The surface that this antibody Fv covered on its target, a sulfurtransferase, centred on a helix bearing acidic and aromatic side chains, with a tryptophan and proline patch on one side and a partly hydrophobic helix and loop region on the other. Every structure and every effect on binding described here came from computation, not from experiment.

Target: MNLELDQDGHLVDYTIWNPEVAQELAKSLDLELTDWHFEVLAAVRQFYQQFGHSPATRPLIKFLMKTVSPEINNAVLQQQFNTGLVARHLSRLAGIPKPANCL

Starting antibody: VH: QVQLVQSGAEVKKPGSSVKVSCKASGGSFSDSTIHWVRQAPGQGLEWIGRILGFFDTANYNQKFKGRATITADKSTSTAYMELSSLRSEDTAVYYCARPDSESYYWFAYWGQGTLVTVSS VL: QIQLTQSPSSLSASVGDRVTITCSASSSIEFFYWYQQKPGKAPKAWIYYASNLASGVPSRFSGSGSGTDYTLTISSLQPEDFATYYCQQTNSLGNTFGGGTKVEIK

Computed backbone of the complex, before any changes:
């Protein structure tokens, strides 16, 4: 699958995103996405659609706790998405731009 | 091979409750999401809600909030849907369904259905 | 919530006919699917992402559409295609189904 990505590795056109695109992006994290991962990523996309920008870590976690499960916290996301850069990598996997002030 | 096997048909009186089970086999229960969909006689499909197996968290169609309760038992790989304060219009076939892991909310796997009849 | 209107609600056609079923959404949607259901059976996943056939679906079936308007087409109707077809849309808040289109072969 050939994806058009920006310099930071984020999808250029967020409107082409689907679970197959997300699985392709997850390969760089050595990660296989499952049903509930897609629920998280759909909620990340909902944040972007509602607020017009990609979330920073604290707003992201608060939003996911409210919309997906109150059991979500930073440690769960780090472990389950195989990343120490939660906001950056969840936004990438969700096919939305890199969050502001993120490396 | 993912399979979903549901509990048998039930006849209920108005005002009572029903609890339908859905036992999953094949694939990972904790990685999956179990959905509930109903179909009244001669009518279309209506989504009730779903439970996230990993988090044991349920979300509902607003129409059913307050009446539907969706739960899961990971040790038996079984999901349950309970509908309370039953009325005659709740007479329907109730299905559990599971999406394919490569698609979002596209229900690749369905249970055989459970007929719930509500009559006085 | 987004409403899906299927058209027609039923149709009769001859074996070999080209059949077209439409589904219109009240507003733009994210993901769109089709199901086939035969009497007394659970629905079967038929078409995903508007145009991709599920495994085992005959190539005479096709899907198209974007935005609010979607179409399922059977290029040459066969006796085994007798069924009701449902469209579905989904987003992060849940999903809805169309009212169904019953296809009868005569």

Residues were numbered sequentially along each chain, not by an antibody convention.

The first variant, heavy-chain T33H/P99I/Y104K, was predicted to impair binding severely. In CDR-H1, Thr33 had made a backbone hydrogen bond to target Asp35. In CDR-H3, Pro99 had grazed that aspartate and Tyr104 had rested against target Pro19 and Phe38. The variant could not be placed reliably, and no single mutation could be blamed.

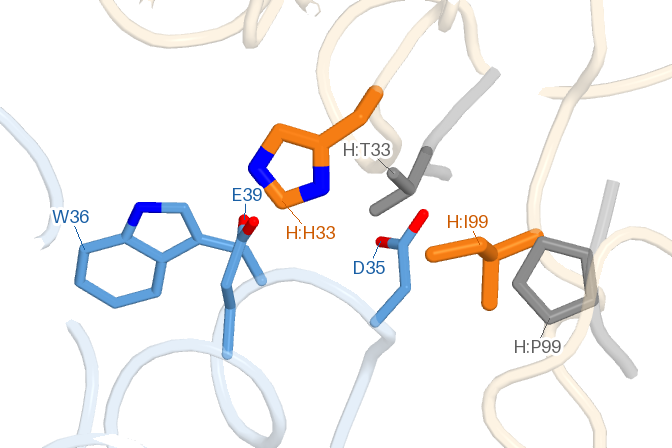
Heavy-chain T33H/P99I near target Asp35, Trp36 and Glu39, with old side chains gray, new ones orange and target residues blue. In every panel, a dashed line is a polar contact in that particular model; the text goes by what most predictions agree on, which may be fewer bonds.

With light-chain F31Y, the binder fell far short of the starting design in the prediction. Phe31 of CDR-L1 had lain against target Trp17, Asn18 and Pro19. No dependable pose emerged for tyrosine, whose added hydroxyl may have lacked room or a partner there.

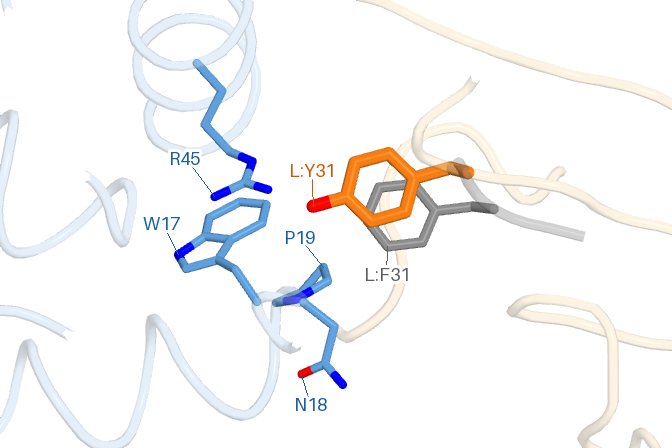
Light-chain F31Y beside target Trp17, Asn18, Pro19 and Arg45.

Against the target, light-chain T90G/S92V/L93F was predicted to perform better than the starting design. In CDR-L3, Ser92 had touched target Ala42 and hydrogen-bonded to Gln46; valine gave up that bond but packed against Ala42, Ala43, Gln46 and Thr67. Phe93 reached target Gln46, Phe63 and Thr67, where leucine had only brushed Gln46, and position 90 made no lasting contact either way. Broader nonpolar packing plausibly explained the gain, and this became the best design so far.

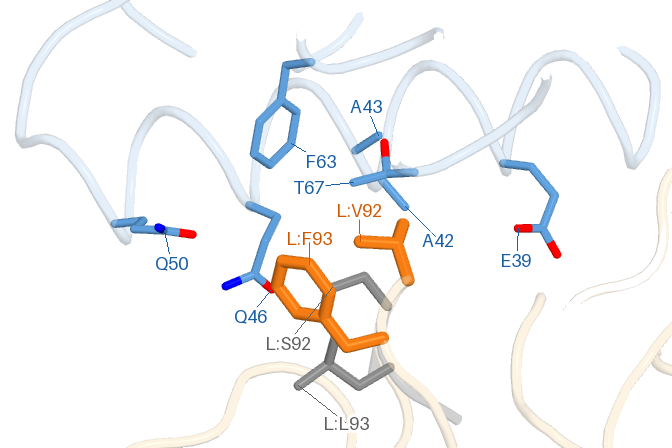
Light-chain S92V/L93F with target Ala42, Ala43, Gln46, Phe63 and Thr67.

Heavy-chain R50H/T57G with light-chain Y49F seemed to hurt predicted binding greatly. CDR-H2 lost both the salt bridge from Arg50 to target Glu39 and the hydrogen bond from Thr57 to target Ser69. In CDR-L2, Phe49 kept target Pro19 but lost Asn18. Histidine, shorter and mostly neutral, was probably a poor substitute for arginine, though any of these losses could have mattered.

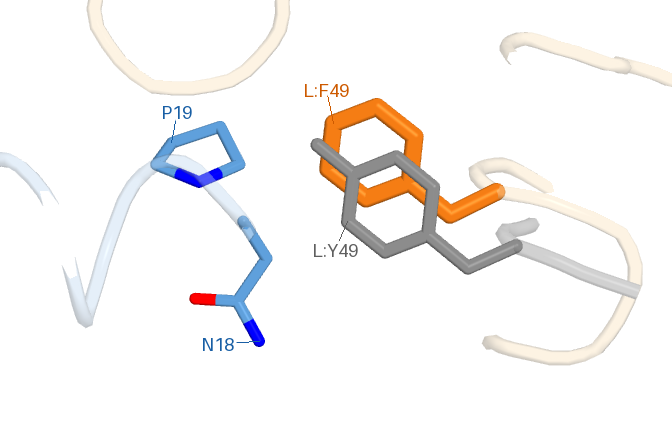
Light-chain Y49F beside target Asn18 and Pro19.

Upon heavy-chain F55H with light-chain N91W/F93V, the complex was predicted to form far less readily. Heavy-chain Phe55 had nestled among target Trp36, Ser69, Glu71, Ile72 and Val76, a partly hydrophobic site that may suit a polar ring poorly. The light chain also lost its Phe93 ring and gained bulk at position 91, near target Gln46. The new geometry remained uncertain.

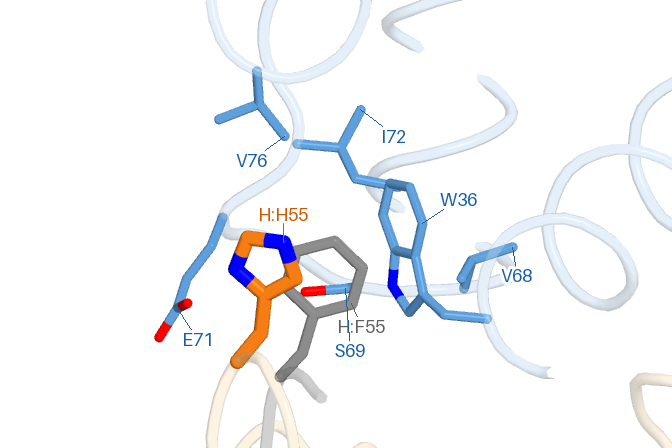
Heavy-chain F55H among target Trp36, Ser69, Glu71, Ile72 and Val76.

Modelled next was heavy-chain S32N/Y104D with light-chain E30A, which appeared to impair binding sharply. Heavy-chain Ser32 had scarcely met target Asp35, but Tyr104 had covered target Trp17, Pro19, Phe38 and Ala42, a likely hostile setting for a carboxylate. Light-chain Glu30 had formed a salt bridge with target Arg45 and a hydrogen bond with Gln49, neither available to a methyl group. No trustworthy pose resulted.

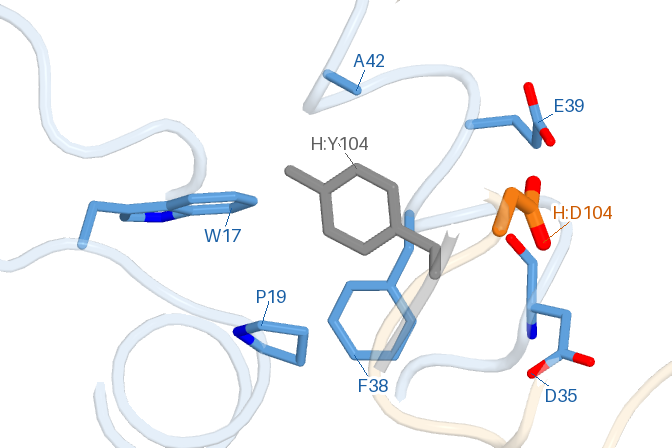
Heavy-chain Y104D laid onto the earlier design's pose, with target Trp17, Pro19, Phe38 and Ala42.

With heavy-chain R98N, the binder was computed to perform like the best design so far. At the base of CDR-H3, a salt bridge to target Asp35 became a hydrogen bond, suggesting that the charge was dispensable. As with any tie, the mutation was not kept.

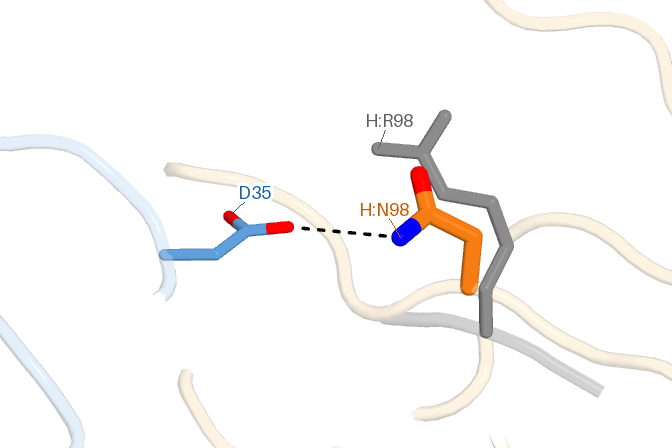
Heavy-chain R98N beside target Asp35.

The heavy-chain L52N variant performed on par with the best design so far in the prediction. Leu52 of CDR-H2 had packed against target Trp36, Glu39 and Val68. Asparagine instead hydrogen-bonded to Glu39, perhaps repaying the lost packing.

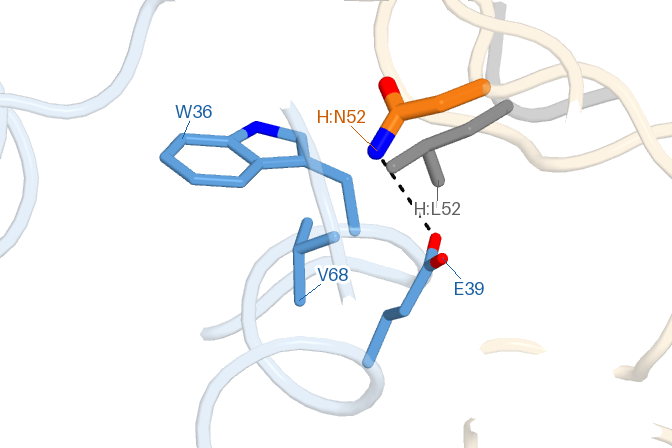
Heavy-chain L52N with target Trp36, Glu39 and Val68.

The heavy-chain T33V change seemed to help predicted binding. By this stage Thr33 only grazed target Asp35 and Glu39, whereas valine packed against Asp35 and Trp36. Heavy-chain Asp31 gained a backbone hydrogen bond with target Trp36, and heavy-chain Tyr104 traded target Trp17 and Pro19 for packing and a hydrogen bond with Glu39. Replacing a hydroxyl with a methyl probably seated CDR-H1 better against the tryptophan. The mutation was carried forward.

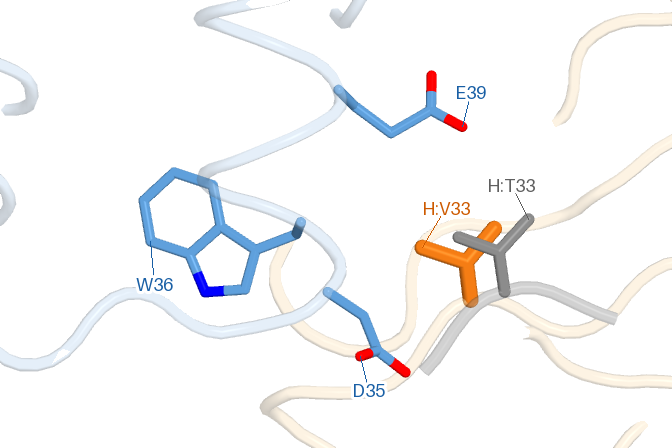
Heavy-chain T33V with target Asp35, Trp36 and Glu39.

Upon heavy-chain T57V/S101N/S103L, the complex was expected to form less readily than with the best design so far. Val57 lay against target Ser69 and Pro70 but lost threonine's hydrogen bond to Ser69. In CDR-H3, Asn101 lost serine's faint contacts, and Leu103 still only skimmed target Pro19. Here the threonine hydroxyl had a partner, which may have made its removal costly.

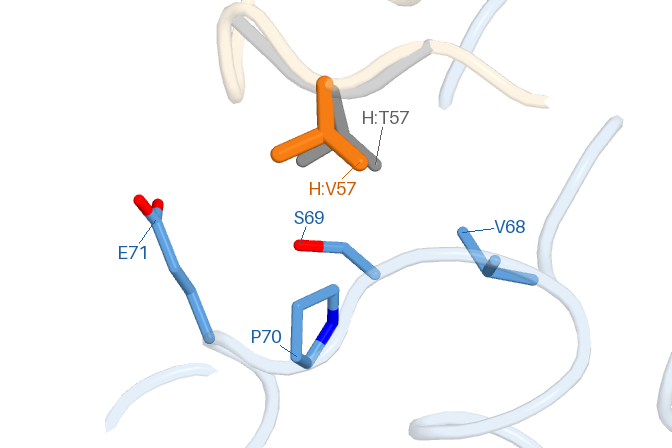
Heavy-chain T57V with target Val68, Ser69, Pro70 and Glu71.

When heavy-chain S101Y/E102D was modelled with light-chain E30W, binding appeared greatly impaired. Heavy-chain Tyr101 gained packing against target Asp35 and Phe38, while position 102 stayed peripheral. Light-chain Trp30 lay against target Arg45 and kept the hydrogen bond to Gln49, but the salt bridge was gone. The added aromatic surface may have been poor compensation for that charge pair.

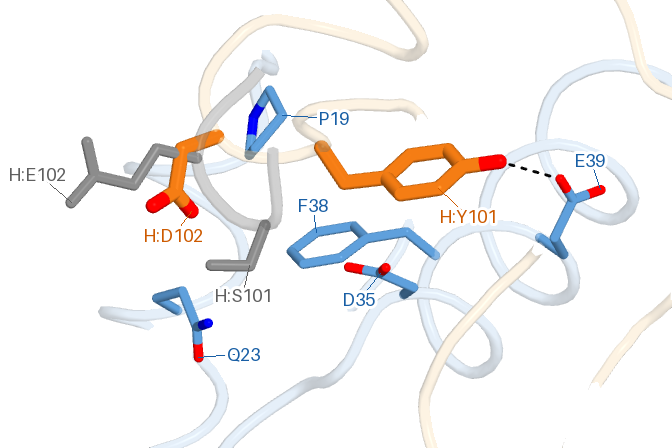
Heavy-chain S101Y/E102D with target Pro19, Gln23, Asp35 and Phe38.

Assessed with heavy-chain P99L, the binder matched the best design so far in predicted binding. Leucine, like proline, hardly reached target Asp35. Heavy-chain Ser101 gained a backbone hydrogen bond to that aspartate while heavy-chain Tyr104 exchanged target Glu39 for Pro19, shifts that may have offset each other.

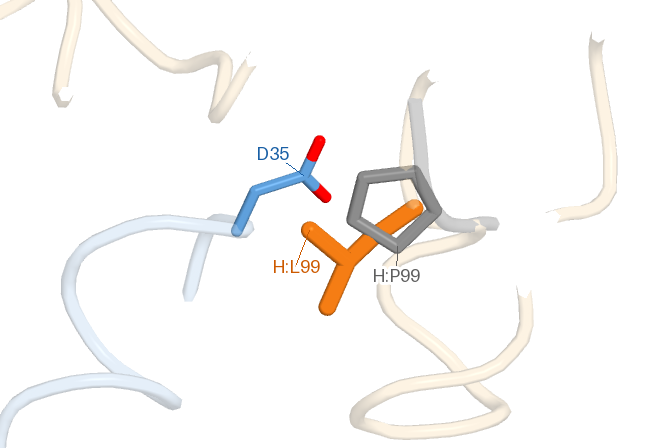
Heavy-chain P99L beside target Asp35.

The variant combining heavy-chain R50H/F54S with light-chain Y49L was predicted to perform far worse than the best design so far. It removed the arginine paired with target Glu39, the phenylalanine against target Trp36 and Gln80, and the tyrosine over target Asn18 and Pro19. Its placement was unresolved. Both variants containing R50H thus fared badly, though neither isolated it.

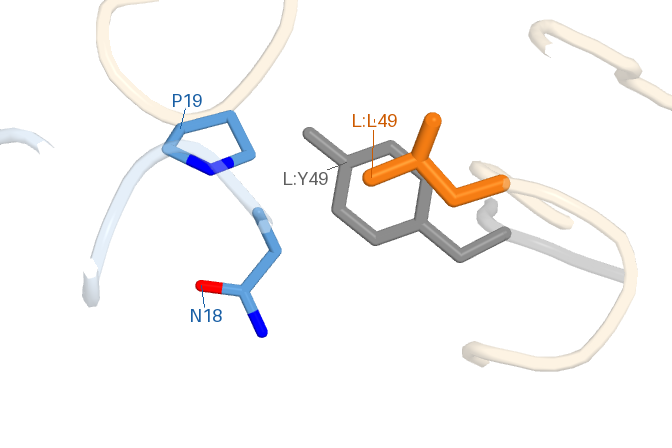
Light-chain Y49L beside target Asn18 and Pro19.

The heavy-chain F54I/D56G/S103D change seemed to hurt computed binding. Ile54 still met target Trp36 and Gln80, and neither Gly56 nor Asp103 held a steady contact, although light-chain Val92 lost target Ala42. These contacts did not clearly explain the decline.

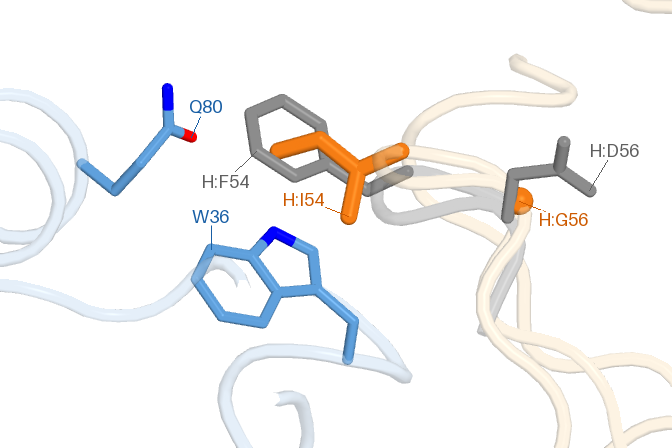
Heavy-chain F54I/D56G with target Trp36 and Gln80.

Upon the light-chain reversion F93L, the modelled complex formed about as readily. Phe93 by then packed only against target Gln46, which leucine touched lightly. The earlier CDR-L3 gain therefore probably owed more to Val92 or Gly90, although Phe93 was retained.

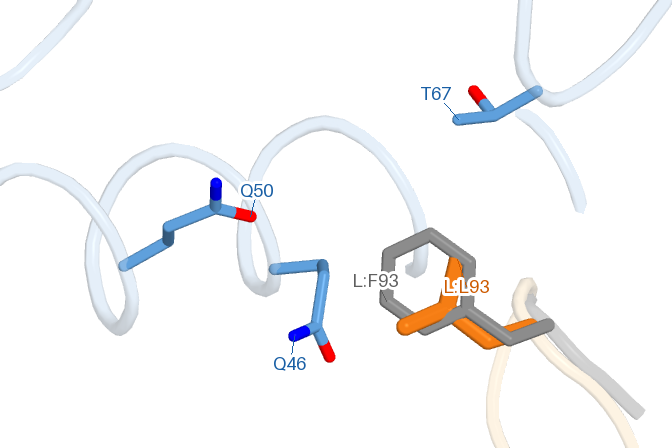
Light-chain F93L with target Gln46, Gln50 and Thr67.

Heavy-chain L52S/F55R/Y105I, once modelled, appeared to impair binding severely. Leu52 had covered target Glu39 and Val68, Tyr105 had met target Ala42, and Phe55 had filled the site around target Trp36, Ile72 and Val76. No reliable pose emerged, but a charge in that site was a plausible liability.

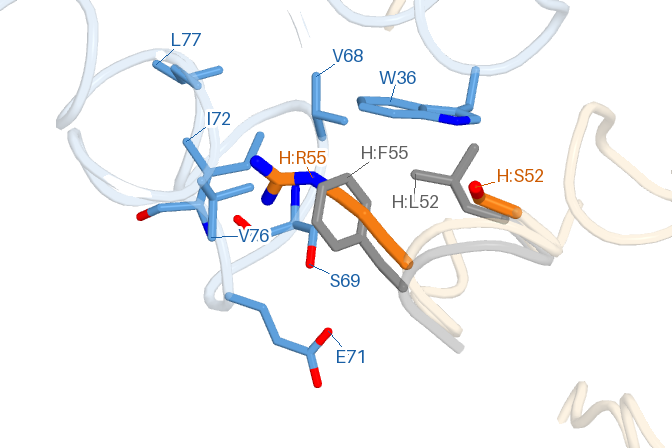
Heavy-chain L52S/F55R laid onto the earlier design's pose, with target Trp36, Val68, Ile72 and Val76.

With heavy-chain S101K/E102G and light-chain F32L, the binder was predicted to outperform the best design so far. Heavy-chain Ser101 had only brushed the target, whereas lysine reached target Glu32, packing against it and forming a salt bridge. Heavy-chain Gly102 made only glancing contacts, and light-chain position 32 had no steady contact before or after. Heavy-chain Tyr104 returned to target Trp17 and Pro19, leaving Glu39 to heavy-chain Tyr105. A more positive CDR-H3 probably suited this acidic surface, and all three mutations were kept.

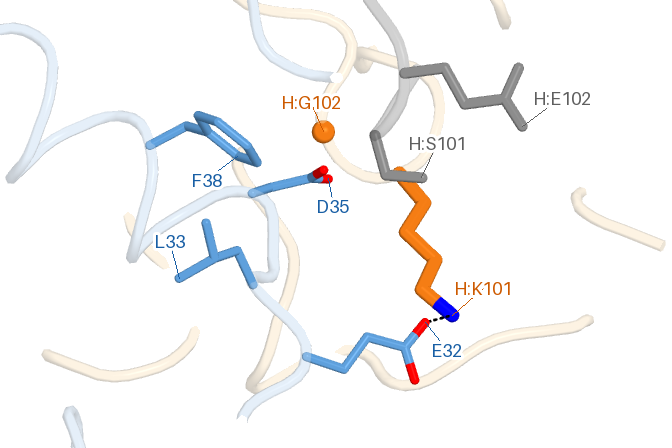
Heavy-chain S101K/E102G with target Glu32, Leu33, Asp35 and Phe38.

Against the target, heavy-chain P99L/D100R with light-chain I29V was predicted to perform on par with the best design so far. Both heavy-chain positions remained at the fringe of target Asp35, and light-chain position 29 stayed out of steady contact. Heavy-chain Arg100 found no salt bridge and Arg98 lost its own, suggesting that positive charge needed a partner within reach.

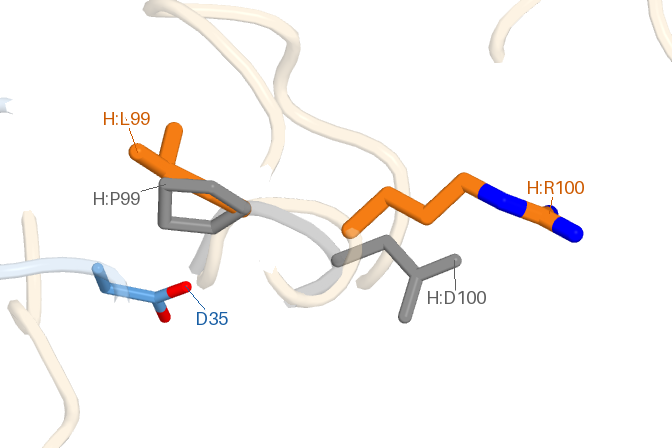
Heavy-chain P99L/D100R beside target Asp35.

The best design overall carried heavy-chain T33V/S101K/E102G and light-chain F32L/T90G/S92V/L93F. It was predicted to bind far better than the starting antibody, with a confidently modelled interface.

Final antibody: VH: QVQLVQSGAEVKKPGSSVKVSCKASGGSFSDSVIHWVRQAPGQGLEWIGRILGFFDTANYNQKFKGRATITADKSTSTAYMELSSLRSEDTAVYYCARPDKGSYYWFAYWGQGTLVTVSS VL: QIQLTQSPSSLSASVGDRVTITCSASSSIEFLYWYQQKPGKAPKAWIYYASNLASGVPSRFSGSGSGTDYTLTISSLQPEDFATYYCQQGNVFGNTFGGGTKVEIK

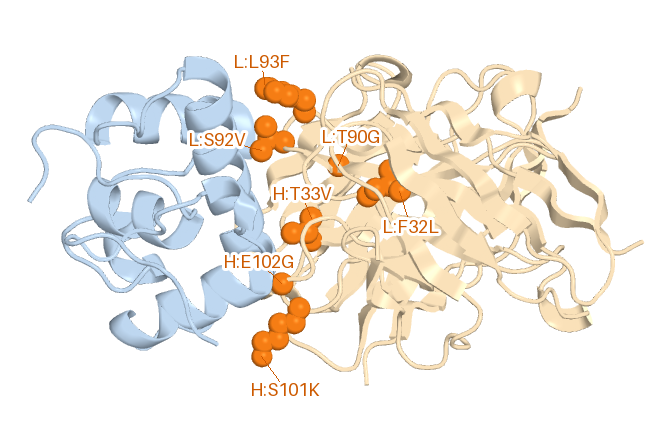
The whole final complex, with the target pale blue, the binder pale orange and side chains that differ from the start as orange spheres.

The predictions favored small nonpolar side chains against the target's central helix: valine at heavy-chain 33, the only gain isolated by a single mutation, and probably at light-chain 92. They favored keeping aromatic rings on either side, with heavy-chain Phe54 and Phe55 around target Trp36, and heavy-chain Tyr104 and light-chain Phe31 and Tyr49 around target Pro19. The preferred polar groups had definite partners: heavy-chain Arg50, Lys101 and Thr57 with target Glu39, Glu32 and Ser69 respectively, and light-chain Glu30 with target Arg45. Heavy-chain 52, 98 and 99 and light-chain 93 tolerated the single substitutions tried. The predictions argued against a hydroxyl on light-chain Phe31 and, on the weaker evidence of combined mutations, against polar or charged replacements for the central aromatics and against breaking the salt bridges to target Glu39 and Arg45.